The target is a YciI family protein from Solirubrobacterales, or possibly one domain of it.

Target sequence: MFVLSLTYIVDLEEVDRVRDDHLAWISTQYEAGRFIASGPKVPRTGGVILAKAMPRDELDEVIASDPFTREGIATYNVAQFTATTTADELAALQERV

Starting design, a 72-residue minibinder: SEELLEGLSPSEQEFVRELGESMPSLFRMMMRELFEAAASGGSEEELMEVVEKYMKRMEILLRNLIAEFLAQ

Here is the predicted structure of the unmutated complex.
């Protein structure tokens, strides 16, 4: 499972110019079943995406396709973890070794 | 970089890690734009405009990471 931390590297005016394209991209990743949850950071310095387990090469392609990556709006920091424990309602996401 | 992280608080470690992961990305982005501008016959002034653009992007990155650090 992955935690994706996005940090903006442009002013919010430029972020807002690309935001609709980014949100459309987000919707396609939810439809593909890759994303679990996402939203803006508090304070509004970037965003966070919680993604299901996938091959790292697939994740890298997903990140590269983000309009925020292509337009130079944000940088991604990737944390990978093994979801050995979940809340009961998220049991389908649990990774058993 | 693991030696740099030793003795730091969890929030200090996260700041250093995020910065260390973001900086190579910014550097690659700047170098790509510099080489593209040079290949297109860009003047020294045009190349320096790319440098100044990325200096500003680095400033914004640091402001955002500092804001995240202070919010913890």
């Amino acid at each position: 499972m992955f935690v994706l931390s996005l940090t903006y590297i442009v002013d919010l005016e430029e972020v807002d110019r690309v935001r609709d394209d980014h949100l459309a991209w987000i919707s396609t990743q939810y439809e593909a079943g890759r994303f679990i949850a996402s939203g803006p950071k508090v304070p509004r310095t970037g965003g966070v995406i919680l993604a299901k387990a996938m091959p790292r090469d697939e994740l890298d392609e997903v990140i590269a396709s983000d309009p925020f990556t292509r337009e130079g709006i944000a940088t991604y920091n990737v944390a990978q973890f093994t979801a050995t424990t979940t809340a009961d309602e998220l049991a389908a996401l649990q990774e058993r070794v | 970089s693991e030696e740099l992280l030793e003795g730091l608080s969890p929030s200090e470690q996260e700041f250093v890690r995020e910065l260390g992961e973001s900086m190579p990305s910014l550097f690659r982005m700047m170098m790509r734009e510099l080489f593209e501008a040079a290949a297109s016959g860009g003047s020294e002034e045009e190349l320096m405009e790319v440098v100044e653009k990325y200096m500003k992007r680095m400033e914004i990155l640091l402001r955002n990471l500092i804001a995240e650090f202070l919010a913890q």

The site combines strand residues of the target (Thr7, Tyr8, Thr75, Asn77) with loops carrying hydrophobic Ile9 and Val10, charged Asp11 and Lys41, and polar Thr45. The binder meets it with two helices.

All structures and outcomes here are computed rather than measured, with each mutant's effect deduced from how a model rates its predicted interface. Every mutant is built from and compared with the current lead, the best design so far.

## Mutant 1

What happens when p.Asn64Tyr and p.Glu68Phe put two aromatic rings on binder helix 2?

Result: A large predicted loss leaves the starting design as the current lead. Binder Asn64 normally hydrogen-bonds to the backbone of target Tyr8, while binder Glu68 forms a salt bridge with target Lys41 and a hydrogen bond with target Thr45. The mutant cannot be placed reliably, plausibly because bulky rings cannot reproduce these polar links.

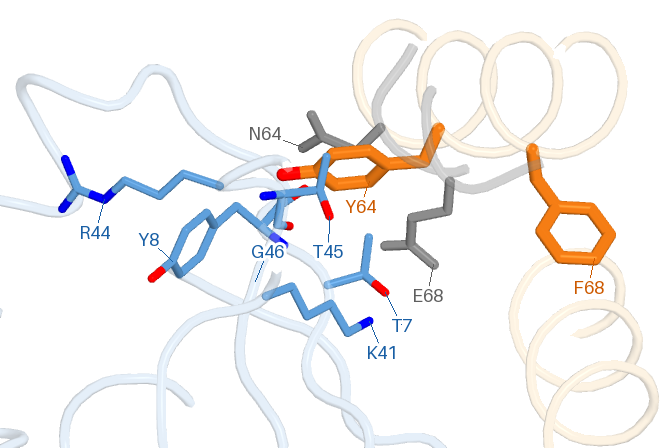
Mutations p.Asn64Tyr and p.Glu68Phe are overlaid on the earlier pose near target Tyr8, Lys41 and Thr45, with old side chains gray, new ones orange and target residues blue. In every panel, a dashed line is a polar contact in that particular model; the description keeps to bonds found in a majority of the models.

## Mutant 2

How do p.Arg57Lys and p.Ala67Ile, also on helix 2, fare?

Result: Predicted affinity increases, and this becomes the current lead. Binder Arg57 lay against target Ile9 and Val10; lysine keeps the Ile9 contact and hydrogen-bonds to the backbone of target Gly72. Binder Ile67 rests on target Pro43 and Thr45, which alanine only grazed. Either addition may outweigh what helix 1 loses at target Thr75 and Ile9.

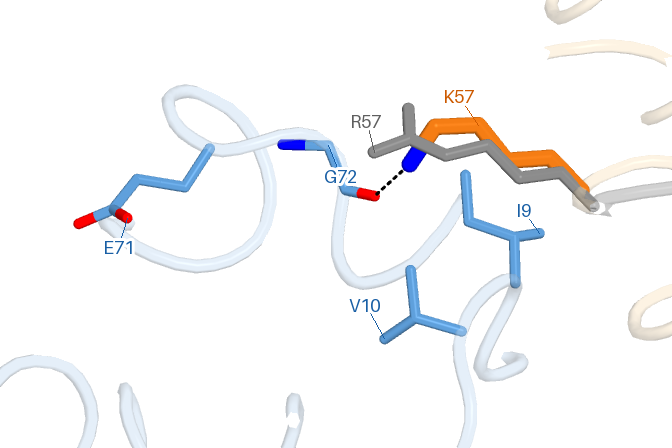
Mutation p.Arg57Lys appears beside target Ile9, Val10 and Gly72.

## Mutant 3

What do p.Glu18Asp, p.Leu26Ile and p.Ala38Lys do on helix 1?

Result: They are predicted to be neutral and are not kept. Binder Asp18 gains a hydrogen bond to target Asn77 as binder Glu21 loses its own, perhaps an even trade. Binder Ile26 retains target Ile9 and adds Thr75 without evident benefit, and binder position 38 makes no lasting contact.

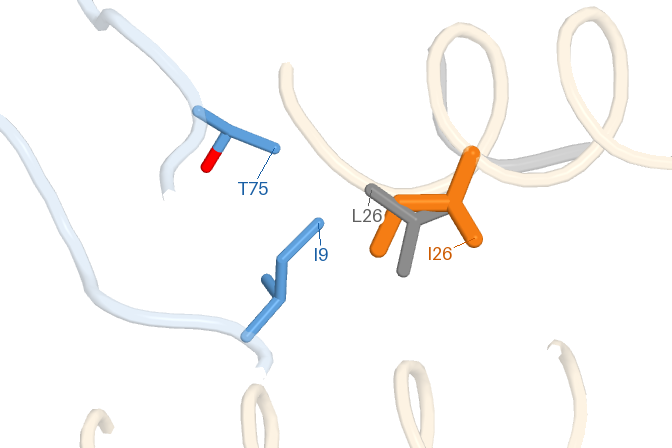
Mutation p.Leu26Ile appears with target Ile9 and Thr75.

## Mutant 4

What follows from p.Ser22Asp with p.Lys56Arg?

Result: Predicted affinity is essentially unchanged, so the current lead stays. At binder position 22, aspartate hydrogen-bonds to target Asn77 just as serine does. Neither side chain at binder position 56 engages the target consistently.

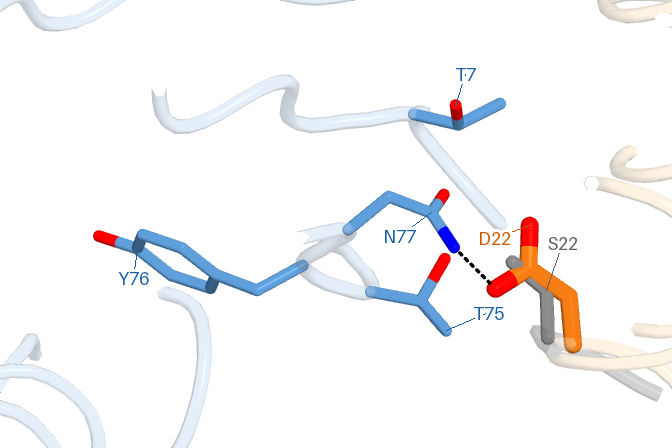
Mutation p.Ser22Asp is shown near target Thr75 and Asn77.

## Mutant 5

How does the interface respond to p.Ile60Phe and p.Leu61Phe?

Result: The pair is predicted to be deleterious and is dropped. The rings still cover target Thr7, Ile9 and Val10, and also reach Asp11. However, binder Ser22 loses its hydrogen bond to target Asn77, and binder Arg63 its salt bridge to target Asp11. Extra bulk may shift the helices enough to separate these partners.

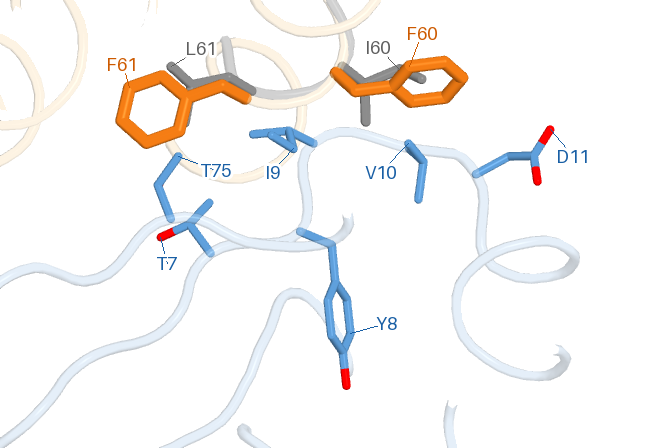
Mutations p.Ile60Phe and p.Leu61Phe appear along target Thr7 to Asp11.

## Mutant 6

What is the effect of combining p.Ser22Asp, p.Ser25Thr and p.Phe35Ala on helix 1?

Result: A predicted gain makes this the current lead. Binder Asp22 hydrogen-bonds to target Thr75 as well as Asn77, as suits a carboxylate with two accepting oxygens. Yet p.Ser22Asp brought no gain in mutant 4, so binder positions 25 and 35 may help indirectly, although neither holds a contact with the target.

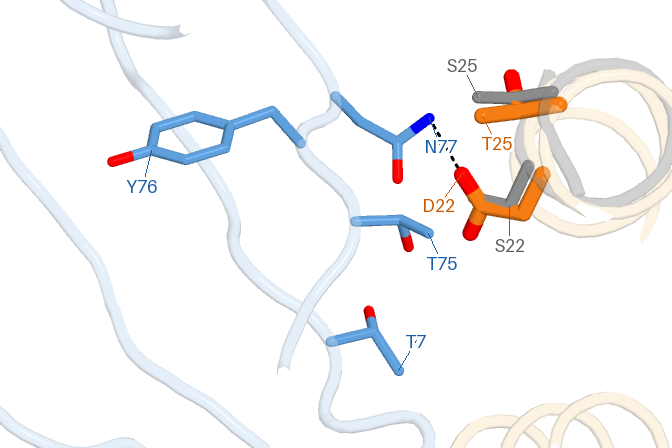
Mutations p.Ser22Asp and p.Ser25Thr are drawn with target Thr75 and Asn77.

## Mutant 7

Where do p.Ile60Met, p.Glu68Asp and p.Ala71Leu take the design?

Result: Predicted affinity decreases, and the mutant is set aside. Binder Met60 keeps isoleucine's partners. The shorter binder Asp68 preserves the polar links to target Lys41 and Thr45 but no longer nestles against them. Binder positions 67 and 71 release target Pro43, and the salt bridge to target Asp11 breaks, suggesting that this end of helix 2 loosens.

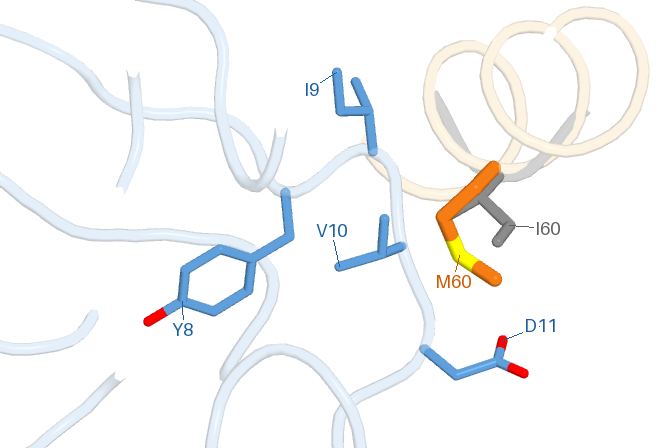
Mutation p.Ile60Met appears near target Ile9, Val10 and Asp11.

## Mutant 8

What comes of p.Glu18Asp together with p.Val50Ser?

Result: The prediction is neutral, and neither is retained. Binder Glu18 only brushes target Ser5 and Asn77, and aspartate only brushes the latter. Binder position 50 stays off the interface, so little changes there.

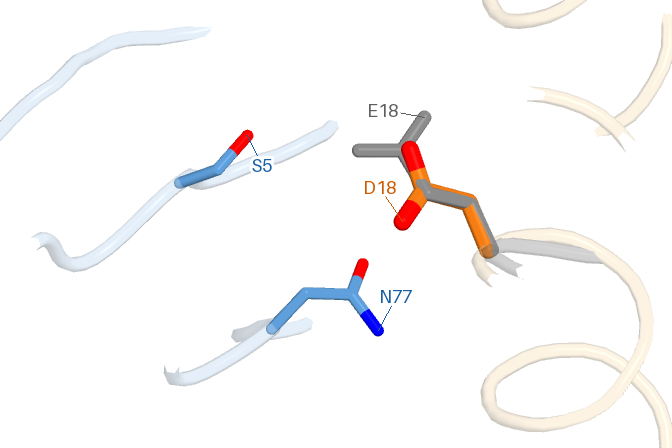
Mutation p.Glu18Asp is shown with target Ser5 and Asn77.

## Mutant 9

How do p.Lys57Ile and p.Leu61Met affect helix 2's fit?

Result: Predicted affinity decreases sharply, and the current lead stands. No dependable binding arrangement emerges. Isoleucine's side chain cannot donate lysine's hydrogen bond to target Gly72, and flexible methionine may fit target Thr7 and Ile9 less snugly than leucine. Their shares cannot be separated.

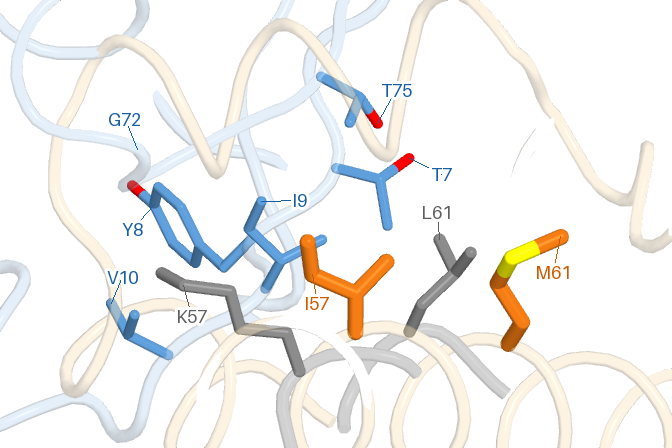
Mutations p.Lys57Ile and p.Leu61Met are overlaid on the earlier pose near target Thr7, Ile9 and Gly72.

## Mutant 10

What happens with p.Glu18Lys, a charge reversal, and p.Leu26Ile?

Result: The pair is predicted to be beneficial and gives the new current lead. Where glutamate made only glancing contact, binder Lys18 hydrogen-bonds to target Ser5 and lies along Asn77, apparently outweighing any repulsion from nearby target Lys41. Binder Ile26 stays on target Ile9, and binder Asp22 settles against target Thr75. The contacts point toward lysine, though this mutant does not isolate it.

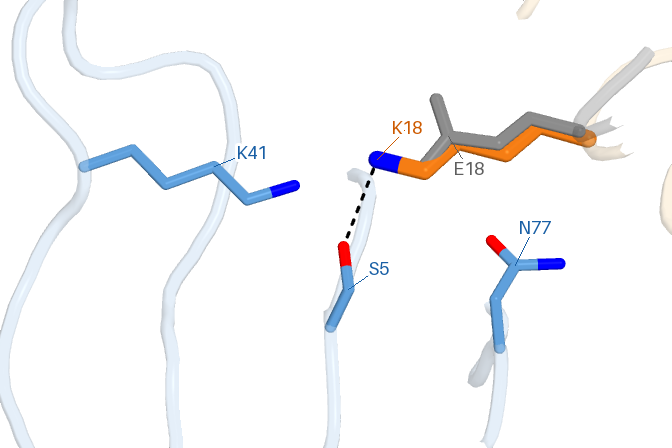
Mutation p.Glu18Lys appears with target Ser5, Lys41 and Asn77.

## Mutant 11

What do the charge changes p.Lys57Glu and p.Glu68Asn bring?

Result: They bring a large predicted loss and are discarded. The model finds no convincing placement. Glutamate cannot replace lysine as a donor to the backbone of target Gly72, and uncharged asparagine cannot form the salt bridge to target Lys41; either could be responsible.

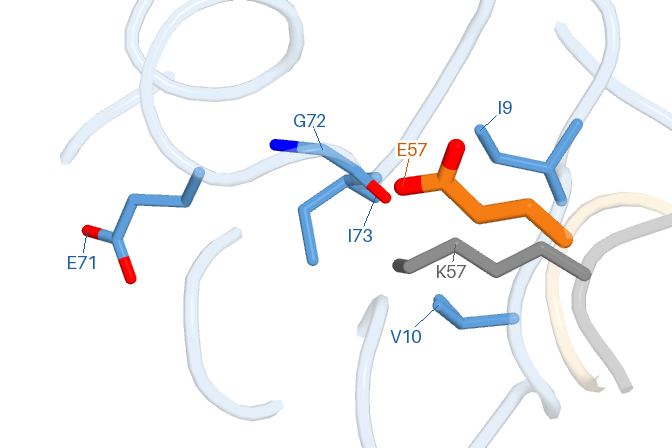
Mutation p.Lys57Glu is overlaid on the earlier pose near target Ile9, Glu71 and Gly72.

## Mutant 12

What if p.Lys18Glu and p.Thr25Ser restore two starting residues?

Result: Predicted affinity decreases, so the current lead is unchanged. Binder Glu18 gives up the hydrogen bond to target Ser5 and the close fit against Asn77. Binder position 25 merely skims target Thr75 either way, making the loss of lysine the likelier cause.

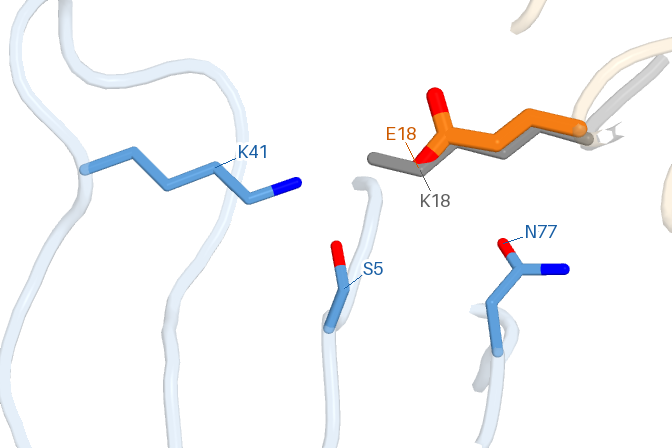
Mutation p.Lys18Glu is drawn beside target Ser5, Lys41 and Asn77.

## Mutant 13

How does the design fare with p.Glu21Met and p.Ile60Lys, one on each helix?

Result: The mutant is predicted to be strongly deleterious and goes no further. Binder Met21 lacks glutamate's hydrogen bond to target Asn77. Binder Lys60 still touches target Ile9 and Val10 and forms a salt bridge with target Asp11, while binder Arg63 loses its own. The two positive side chains may compete for one carboxylate.

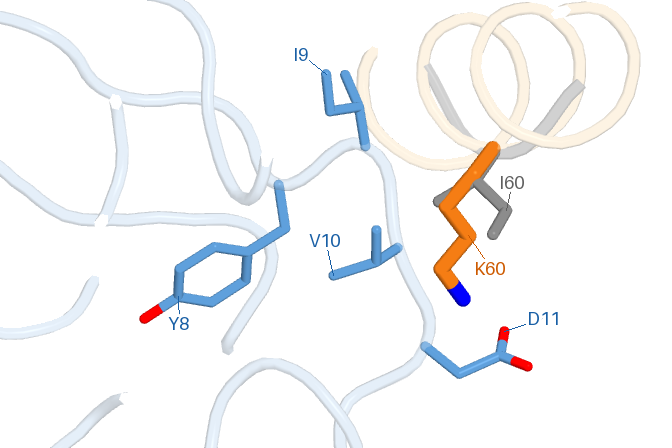
Mutation p.Ile60Lys appears with target Ile9, Val10 and Asp11.

## Mutant 14

What is the outcome of p.Lys18Asn plus p.Thr25Ala?

Result: This is a predicted loss, and neither is kept. Binder Asn18 can donate hydrogen bonds but seems too short to reach target Ser5, and it scarcely meets Asn77. Binder Ala25 gives up only a faint contact with target Thr75.

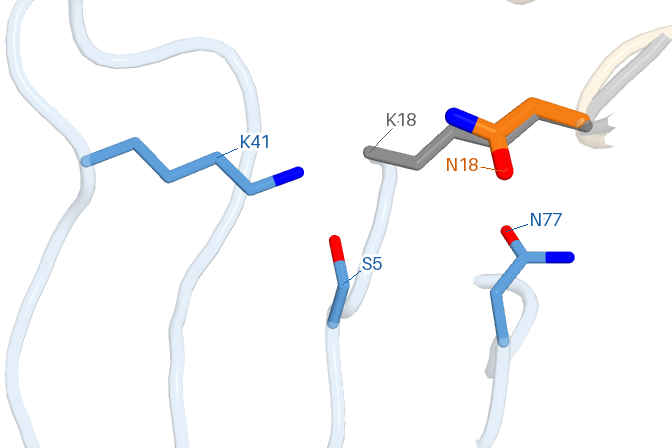
Mutation p.Lys18Asn is shown near target Ser5, Lys41 and Asn77.

## Mutant 15

What follows when helix 2 carries p.Leu61His, p.Arg63Glu and p.Glu68Trp?

Result: Predicted affinity decreases steeply, and all three are dropped. The binder's position becomes uncertain, so explanations rest on the old contacts. Polar histidine replaces a leucine lying on target Thr7 and Ile9, glutamate would probably repel target Asp11, and tryptophan has no charge to offer target Lys41.

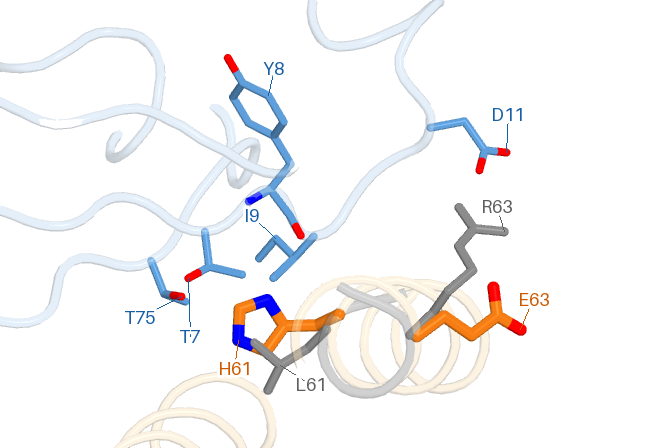
Mutations p.Leu61His and p.Arg63Glu are overlaid on the earlier pose near target Thr7, Ile9 and Asp11.

## Mutant 16

How do p.Ile26Phe and p.Lys57Ile, both beside target Ile9, play out?

Result: A large predicted loss leaves the current lead in place. The modelled complex is unreliable. Phenylalanine may crowd target Ile9, while isoleucine at binder position 57, as in mutant 9, removes the donor for target Gly72.

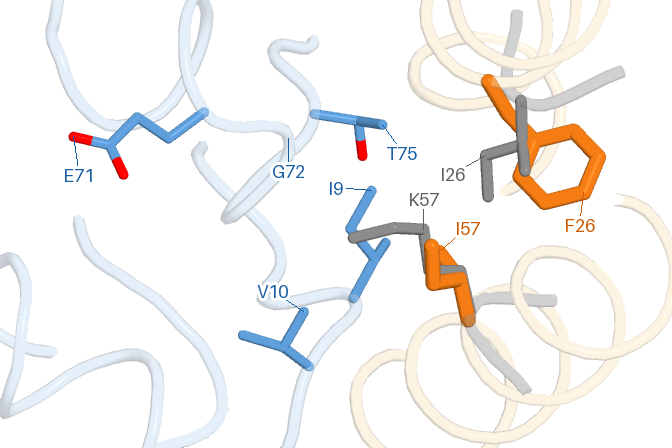
Mutations p.Ile26Phe and p.Lys57Ile are overlaid on the earlier pose near target Ile9, Gly72 and Thr75.

## Mutant 17

What happens when p.Asn64Asp and p.Glu68Gln exchange amide and acid groups?

Result: The exchange is predicted to be highly deleterious and is not adopted. Although side-chain shapes hardly change, no trustworthy arrangement is found. Aspartate lacks the amide donor that probably serves the backbone of target Tyr8, and glutamine lacks the charge for target Lys41. Shape alone appears insufficient for this pair.

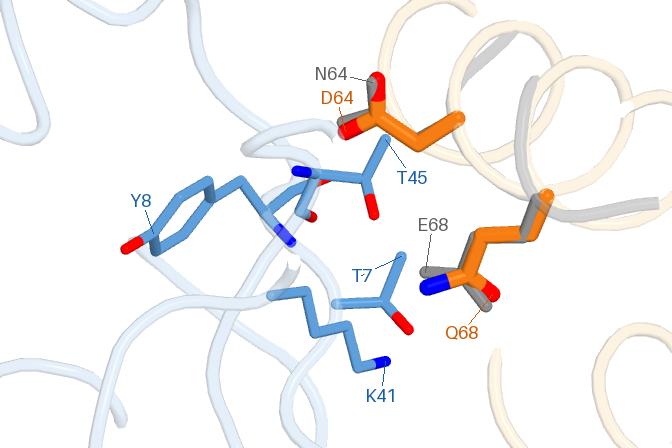
Mutations p.Asn64Asp and p.Glu68Gln are overlaid on the earlier pose near target Tyr8, Lys41 and Thr45.

## Mutant 18

What do p.Lys18Ala, p.Ile26Leu and p.Arg63Ala do together?

Result: Predicted affinity decreases greatly, and none is carried forward. The alanines remove the hydrogen bond to target Ser5 and the salt bridge to target Asp11, and binder Asp22 sits less closely on target Thr75. Leucine still covers target Ile9, so the loss of polar links on both helices is the likelier explanation.

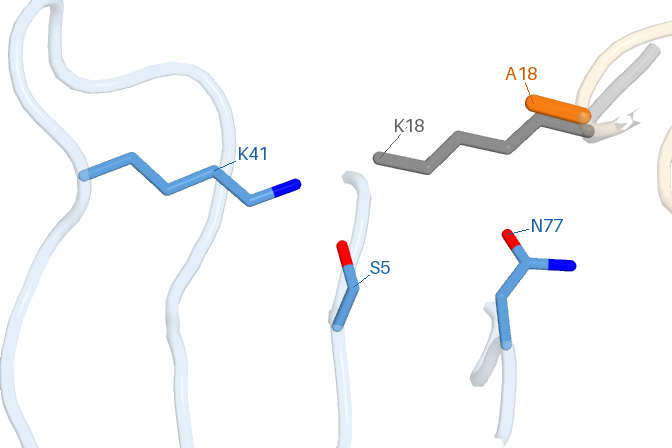
Mutation p.Lys18Ala appears near target Ser5, Lys41 and Asn77.

## Mutant 19

How does p.Ser11Val combine with p.Lys18Asn?

Result: The combination gives a predicted loss and is set aside. Binder position 11 has no persistent target contact before or after. As in mutant 14, binder Asn18 misses target Ser5 and only grazes Asn77, while here binder Asp22 also eases off target Thr75. The repetition supports a role for lysine's reach.

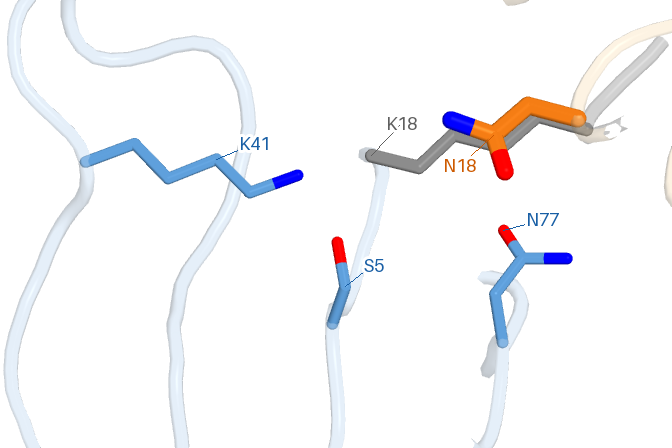
Mutation p.Lys18Asn is drawn with target Ser5, Lys41 and Asn77.

## What the target wants

The best design is mutant 10, a large predicted gain over the start. It carries p.Glu18Lys, p.Ser22Asp, p.Ser25Thr, p.Leu26Ile, p.Phe35Ala, p.Arg57Lys and p.Ala67Ile, and its interface is modelled with confidence.

Final sequence: SEELLEGLSPSEQEFVRKLGEDMPTIFRMMMRELAEAAASGGSEEELMEVVEKYMKKMEILLRNLIIEFLAQ

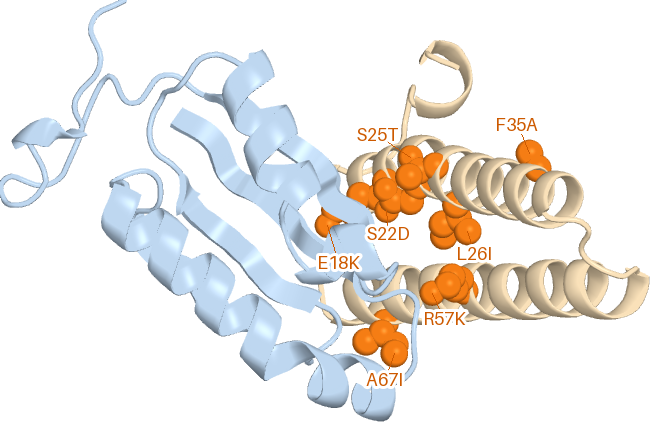
The final complex shows the target in pale blue and the binder in pale orange, with side chains that differ from the start as orange spheres.

The predictions favor an aliphatic center surrounded by well-matched polar groups, although every mutant combines mutations, so individual roles are inferred. Binder Ile26, Ile60, Leu61 and Leu65 cover the patch formed by target Thr7, Ile9 and Val10, and binder Ile67 extends the packing to target Pro43 and Thr45.

On helix 2, the favored designs have Lys57 and Asn64 to hydrogen-bond with the target backbone at Gly72 and Tyr8. They pair positive binder Arg63 with target Asp11, and the long, acidic binder Glu68 with target Lys41 and Thr45. On helix 1, the predictions favor a long donor, binder Lys18, for target Ser5, with binder Glu21 accepting a hydrogen bond from target Asn77 and binder Asp22 bridging target Thr75 and Asn77.

The predictions argue against aromatic replacements at binder positions 26, 60, 61, 64 and 68, a competing positive charge at 60, shorter or acidic side chains at 18, and removing the donors or charges at 57, 63, 64 and 68.